# Side-chain changes in a minibinder for a saposin B-type protein

The target is the saposin B-type domain-containing protein from *Plectus sambesii*.

Target sequence: MKVLIVLAVLCAFVYAKPQEKGLGEEIECDLCHYFGPTLEDWADKELSEIDDFMKAECRMIPFIADKCVQWVADHLDEIVILLKTDECISGCIACNKVCGCDFTNCKPSCRKECPSC

Starting binder sequence: SEEEIEAKKKEVGKYYDDFALHMKDVLKNPPKKREQIELYLRIAQKILKHLKELEGKGELPLNNPESPPSIPIKDAIKIQESIVEILKKLLQ

Modelled complex:
Amino acid sequence: MKVLIVLAVLCAFVYAKPQEKGLGEEIECDLCHYFGPTLEDWADKELSEIDDFMKAECRMIPFIADKCVQWVADHLDEIVILLKTDECISGCIACNKVCGCDFTNCKPSCRKECPSC
Amino acid sequence: SEEEIEAKKKEVGKYYDDFALHMKDVLKNPPKKREQIELYLRIAQKILKHLKELEGKGELPLNNPESPPSIPIKDAIKIQESIVEILKKLLQ
Repeated sequence: MKVLIVLAVLCAFVYAKPQEKGLGEEIECDLCHYFGPTLEDWADKELSEIDDFMKAECRMIPFIADKCVQWVADHLDEIVILLKTDECISGCIACNKVCGCDFTNCKPSCRKECPSC
Repeated sequence: SEEEIEAKKKEVGKYYDDFALHMKDVLKNPPKKREQIELYLRIAQKILKHLKELEGKGELPLNNPESPPSIPIKDAIKIQESIVEILKKLLQ
């Protein structure tokens, strides 16, 4: 009885229809490629300075400005924490990992000051 | 489901219409920064992908007052393909 219940729960998770990324979420992944160098260049700045700069950059892209600003608000702190704790991770990879996006096509794949790349 | 398809049409229609209206200005006076053109191309290709997933499903609702209330999806695809090609040429 318990094994069948556990298997039924696991099968429900496996066969549950995963939430597809909407177009808006896929466009957010594109922002990681755009902002990757900025995130690297600013990784040692205070979070509020990076936040202000990136939100200003978002407003220069009018058709997604509001979504871009919200995306910064939602994710920037976690991205910056990752960049400060891993000296080799690139901004593109750190951003895409936090956002749940494909990072295999990120360029560069690590920061230029990293010796083991 | 029909509800899922109509929700996708509304989302894709919003991004298509907003993007296409913005591109009218951008393509007349392209940004100087290559990175911005690359961002626009990435977005344009994502919109095109989602339009093609809706191919054969009728009309795409649009959301801006200067646009018609809808457009045939096959026409949106053709316009979006043209935008993608122009952006690719700007990067050559």

All structures and binding outcomes here are computational predictions, and none has been measured.

## Step 1: H22F/I47K

H22F/I47K comes out far behind the starting design in the prediction. Originally, binder His22 in helix 1 rests against target Pro62 and Phe63, and binder Ile47 in helix 2 against target Leu23. The variant cannot be placed reliably. A charge beside nonpolar Leu23 is a plausible cause, though neither change is isolated. The start remains the working design.

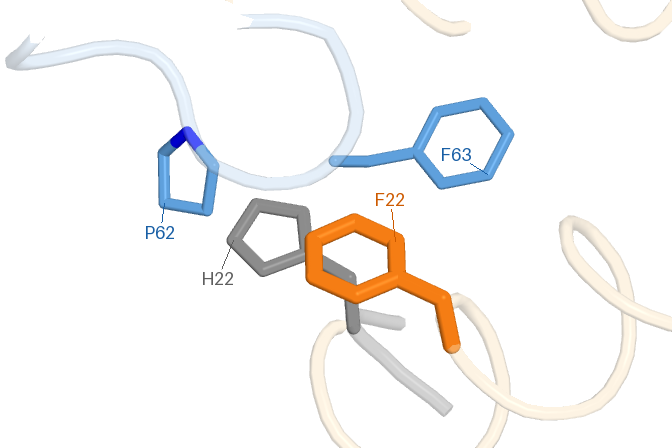
H22F beside target Pro62 and Phe63, with the old side chain gray, the new one orange and target residues blue. The close-ups each come from a single predicted structure, whose polar contacts are dashed; only those that persist from model to model count as bonds in the text.

## Step 2: D18L/E53K

The calculation favors D18L/E53K. In binder helix 1, Asp18 only grazes target Phe63, whereas Leu18 packs against it. In helix 2, Glu53 has no steady partner, while Lys53 forms a salt bridge with target Glu20. Both new side chains suit their neighbors, so either could explain the gain. Both enter the working design.

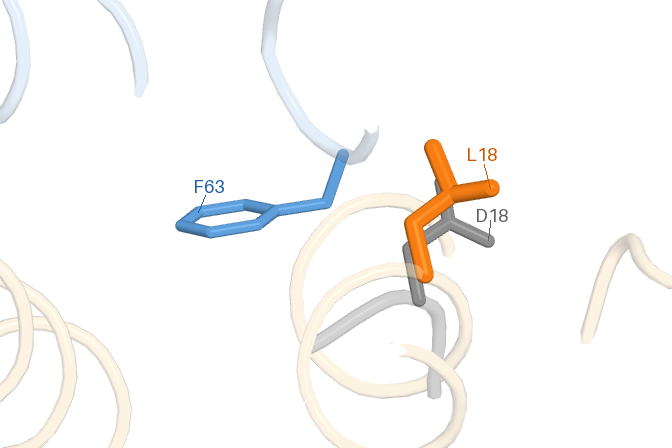
D18L next to target Phe63.

## Step 3: R42H/H50E

R42H/H50E comes out behind the working design and is dropped. In binder helix 2, Arg42 lies against target Asp30 and hydrogen-bonds to target His33; the shorter His42 hardly reaches Asp30. Binder His50 contacts target Gly22 and Leu23 and hydrogen-bonds to Glu26, whereas Glu50 just brushes Leu23. Binder Lys49 also loses its salt bridge to target Glu26. Reduced reach and repulsion between acids may both contribute.

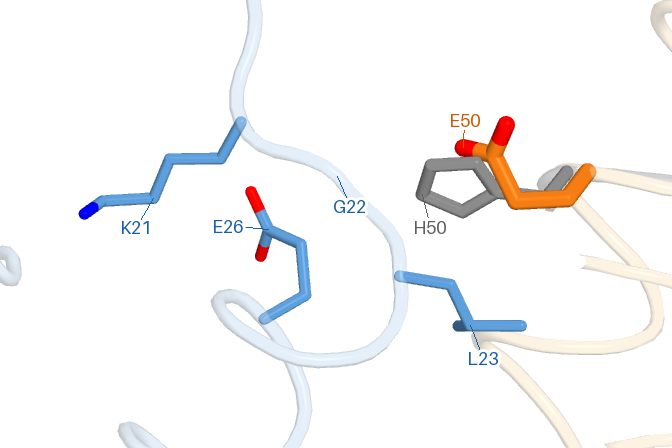
H50E with target Lys21, Gly22, Leu23 and Glu26.

## Step 4: F19S/I43K

F19S/I43K is strongly disfavored by the calculation. The working design, which stays as it is, sets Phe19 against target Phe63 and Ile43 against target Ile27 and Phe63. The variant has no dependable pose. Removing an aromatic ring and introducing a charge probably disrupts this hydrophobic cluster.

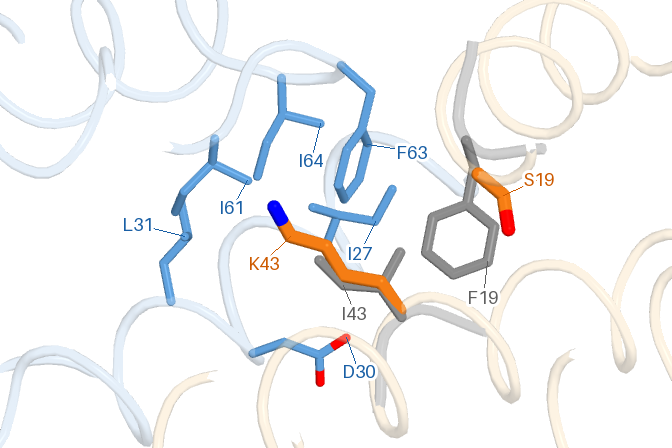
F19S/I43K laid onto the earlier design's pose, with target Ile27, Asp30, Leu31, Ile61, Phe63 and Ile64.

## Step 5: L18F

With L18F, the prediction is about level. Leucine and phenylalanine at this helix 1 position both pack against target Phe63, suggesting that nonpolar contact is enough and a ring adds little. The working design keeps Leu18.

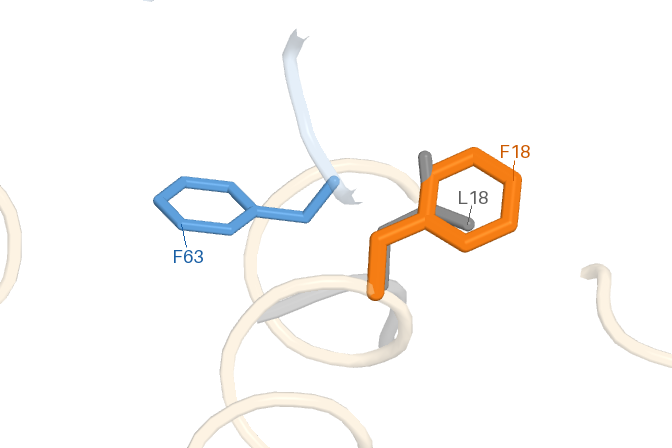
L18F beside target Phe63.

## Step 6: Q36E/R42E

Q36E/R42E falls far behind in the prediction and is set aside. Beforehand, binder Gln36 skims target Tyr34 and Met60, and binder Arg42 engages target Asp30 and His33. Afterward, no reliable complex emerges. Reversing the charge next to acidic Asp30 could cause repulsion, but the share due to each change is unknown.

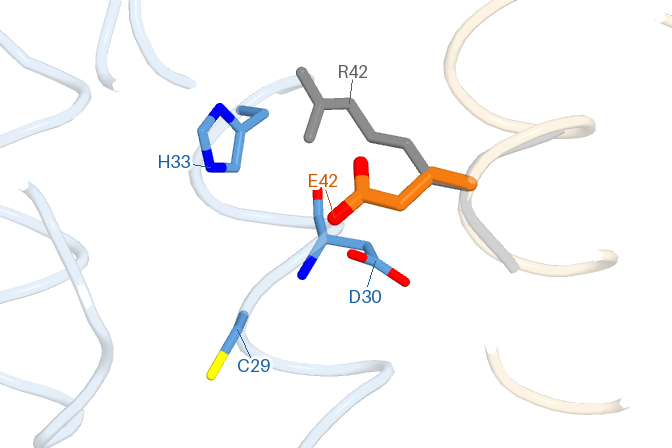
R42E overlaid on the earlier design's pose, near target Cys29, Asp30 and His33.

## Step 7: H22G/Y40F

H22G/Y40F comes out roughly even and is not carried forward. Binder Gly22 gives up the histidine's contacts with target Pro62 and Phe63. Binder Phe40 meets Phe63 as the tyrosine does, and binder Gln36 gains a hydrogen bond to target Tyr34. Unless these effects offset each other, neither the His22 side chain nor the Tyr40 hydroxyl seems to matter much.

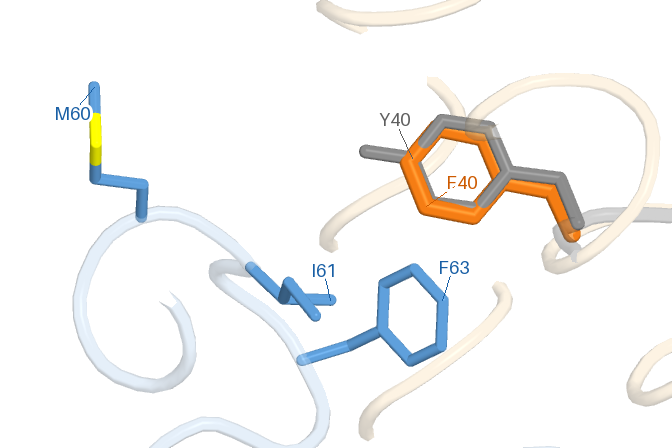
Y40F with target Met60, Ile61 and Phe63.

## Step 8: V12F

The calculation strongly disfavors V12F, so Val12 stays in helix 1. Either side chain contacts target Leu23. With phenylalanine, however, binder Glu11 loses its packing against Leu23 and its hydrogen bond to the backbone of target Gly24, and binder His50 loses contact with target Gly22. The ring may be too bulky to let its neighbors settle.

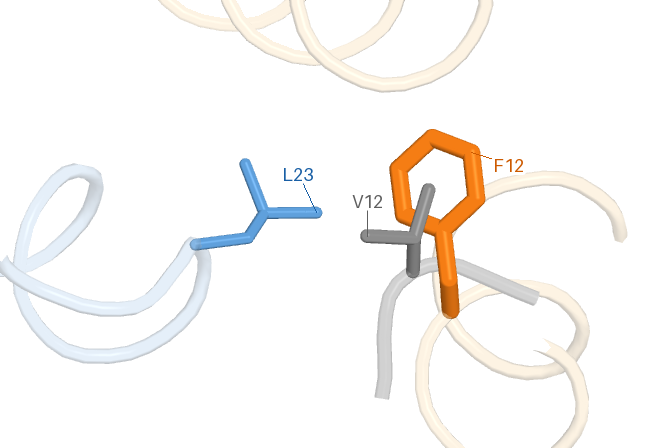
V12F beside target Leu23.

## Step 9: Q36L

Q36L comes out ahead in the prediction. Near the beginning of binder helix 2, Gln36 makes only glancing contact with target Tyr34 and Met60, whereas Leu36 nestles against target Tyr34 and Ile61. Lys33, in a binder loop, also gains packing and a hydrogen bond with Tyr34. A nonpolar side chain appears to suit this aromatic and aliphatic surface better than an amide. Leu36 joins the working design.

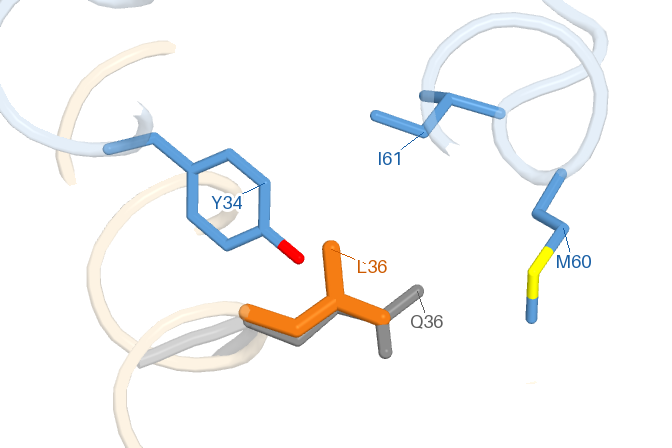
Q36L among target Tyr34, Met60 and Ile61.

## Step 10: Y15L/R42P

Y15L/R42P is disfavored by the calculation and is not kept. Binder Tyr15 spans target Leu23, Gly24, Ile27 and Ile64; Leu15 loses Gly24 and Ile64 while picking up target Phe63. Binder Pro42 still touches target Asp30 but lacks the arginine's packing and hydrogen bond with target His33. Proline can also strain a helix, so either change could be responsible.

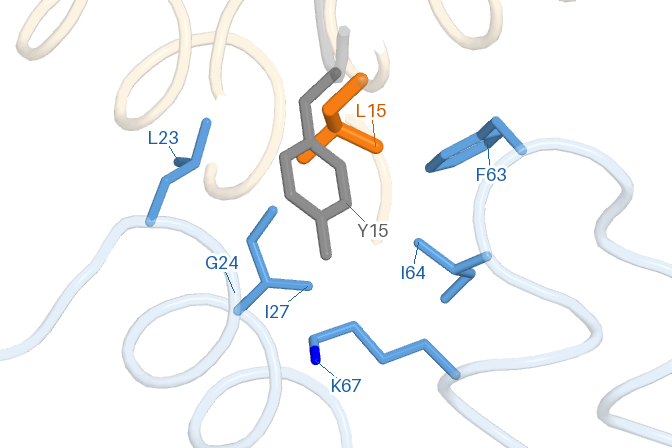
Y15L with target Leu23, Gly24, Ile27, Phe63, Ile64 and Lys67.

## Step 11: K33I/K49L

The prediction puts K33I/K49L far behind, and both lysines stay. Binder Lys33 packs and hydrogen-bonds with target Tyr34 and forms a salt bridge with target Glu57, while binder Lys49 pairs with target Glu26. The variant's placement is uncertain. Hydrocarbon side chains cannot supply those polar interactions, which may explain the drop.

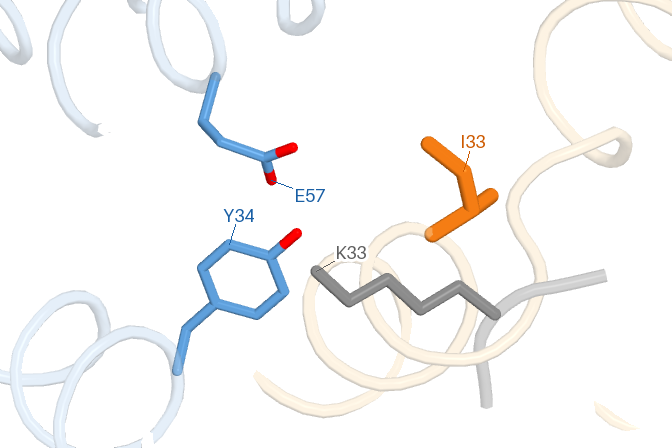
K33I laid onto the earlier design's pose, with target Tyr34 and Glu57.

## Step 12: Y15V

Y15V comes out behind the working design. Where binder Tyr15 reaches target Leu23, Gly24, Ile27 and Ile64, valine reaches only Leu23. Binder Glu11 also stops packing against that leucine. This isolated change suggests that position 15 needs a side chain long enough to span the patch, and Tyr15 is retained.

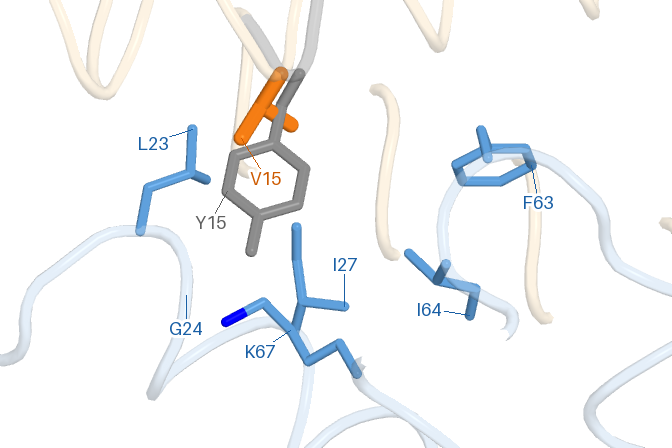
Y15V with target Leu23, Gly24, Ile27, Phe63, Ile64 and Lys67.

## Step 13: I43K

On its own, I43K is heavily disfavored by the calculation. Binder Ile43 sits against target Ile27 and Phe63, and the lysine variant yields no trustworthy pose. As in step 4, burying a charge is the likely cost, and here the loss occurs with binder Phe19 intact. Ile43 stays.

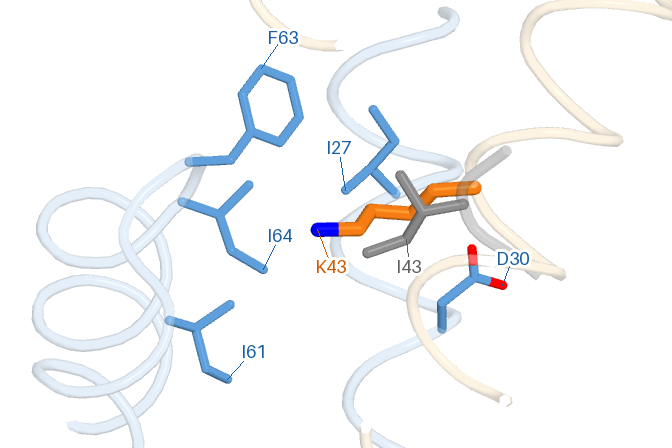
I43K near target Ile27, Asp30, Ile61, Phe63 and Ile64.

## Step 14: L39I/H50L

L39I/H50L lands far behind in the prediction and is discarded. Binder Leu39 fits against target Asp30, Leu31 and Tyr34, while binder His50 contacts target Gly22 and Leu23 and hydrogen-bonds to Glu26. The variant cannot be positioned with confidence. Isoleucine branches closer to the backbone and may fit poorly, and Leu50 cannot make that hydrogen bond, but these effects are not separated.

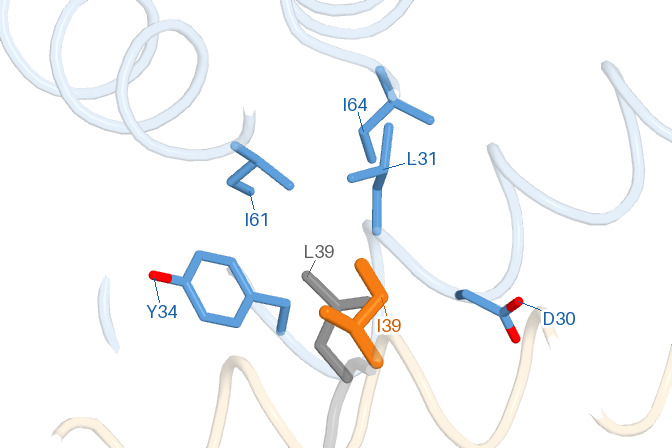
L39I with target Asp30, Leu31, Tyr34, Ile61 and Ile64.

## Step 15: K46R

K46R leaves the prediction about unchanged. Binder Lys46 lies against target Glu26 and Asp30, forming a salt bridge with the latter. Arginine preserves these contacts and adds a salt bridge to Glu26 and a hydrogen bond to its backbone. Meanwhile, binder Glu11 loses its hydrogen bond to target Gly24, and binder Val12 loses contact with target Leu23. Gains and losses may cancel, and Lys46 is kept.

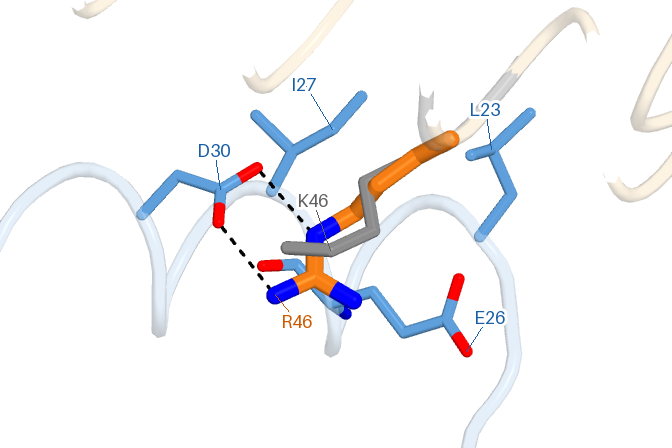
K46R beside target Leu23, Glu26, Ile27 and Asp30.

## Step 16: K10E

K10E comes out about level with the working design. Neither side chain at this helix 1 position makes steady contact with the target, which probably explains why reversing the charge is tolerated. Lys10 remains.

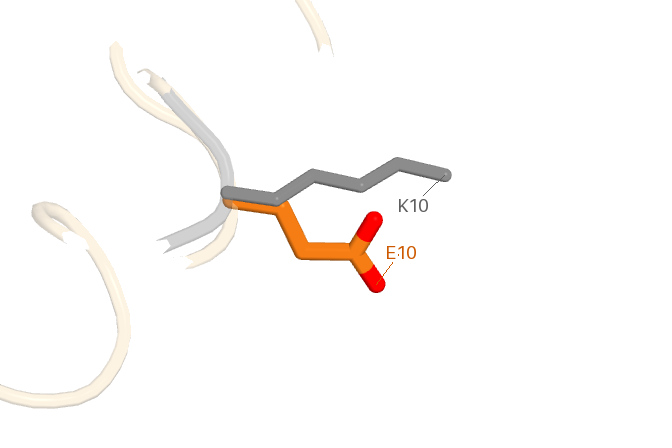
K10E, with no target residue close enough to be drawn.

## The design with D18L/Q36L/E53K

The best design of the series is the working design from step 9, carrying D18L/Q36L/E53K. It comes out far ahead of the start, with a confidently predicted interface.

Final binder sequence: SEEEIEAKKKEVGKYYDLFALHMKDVLKNPPKKRELIELYLRIAQKILKHLKKLEGKGELPLNNPESPPSIPIKDAIKIQESIVEILKKLLQ

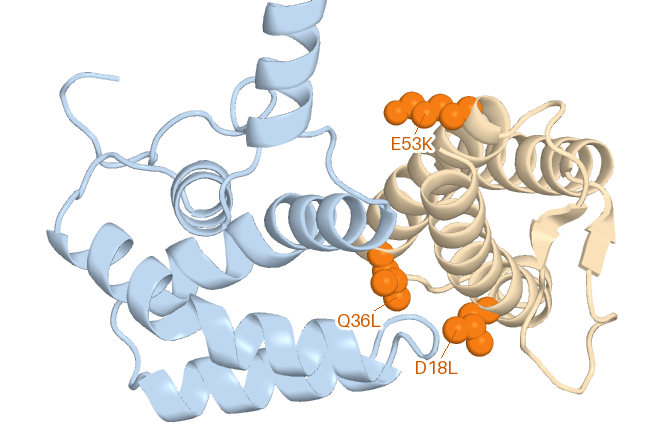
The whole final complex, with the target pale blue, the binder pale orange and side chains that differ from the start as orange spheres.

## What this target wants from a binder

The predictions favor a hydrophobic face spread across two binder helices. Val12, Tyr15, Ile43 and Ile47 cover the patch around target Leu23 and Ile27, while Leu18, Phe19, Tyr40 and Ile43 surround target Phe63. Binder Leu36 and Leu39 extend this face to target Tyr34. The preferred size varies: position 12 favors compact valine over phenylalanine, position 15 favors tyrosine over valine, and position 18 accepts leucine or phenylalanine.

Around that face, the favored design meets the target's acids with positive charges: binder Lys33, Lys46, Lys49 and Lys53 pair with target Glu57, Asp30, Glu26 and Glu20, respectively. Arginine serves about equally at 46. Binder Glu11, Arg42 and His50 add hydrogen bonds. Support for this polar rim comes mostly from paired changes, so individual contributions remain uncertain.

The clearest things to avoid are lysine at binder position 43, extra bulk at 12 and a short side chain at 15. The paired changes also suggest that predicted binding suffers when acids face target Glu26 or Asp30, or when the rim's salt bridges and hydrogen bonds give way to hydrocarbon side chains.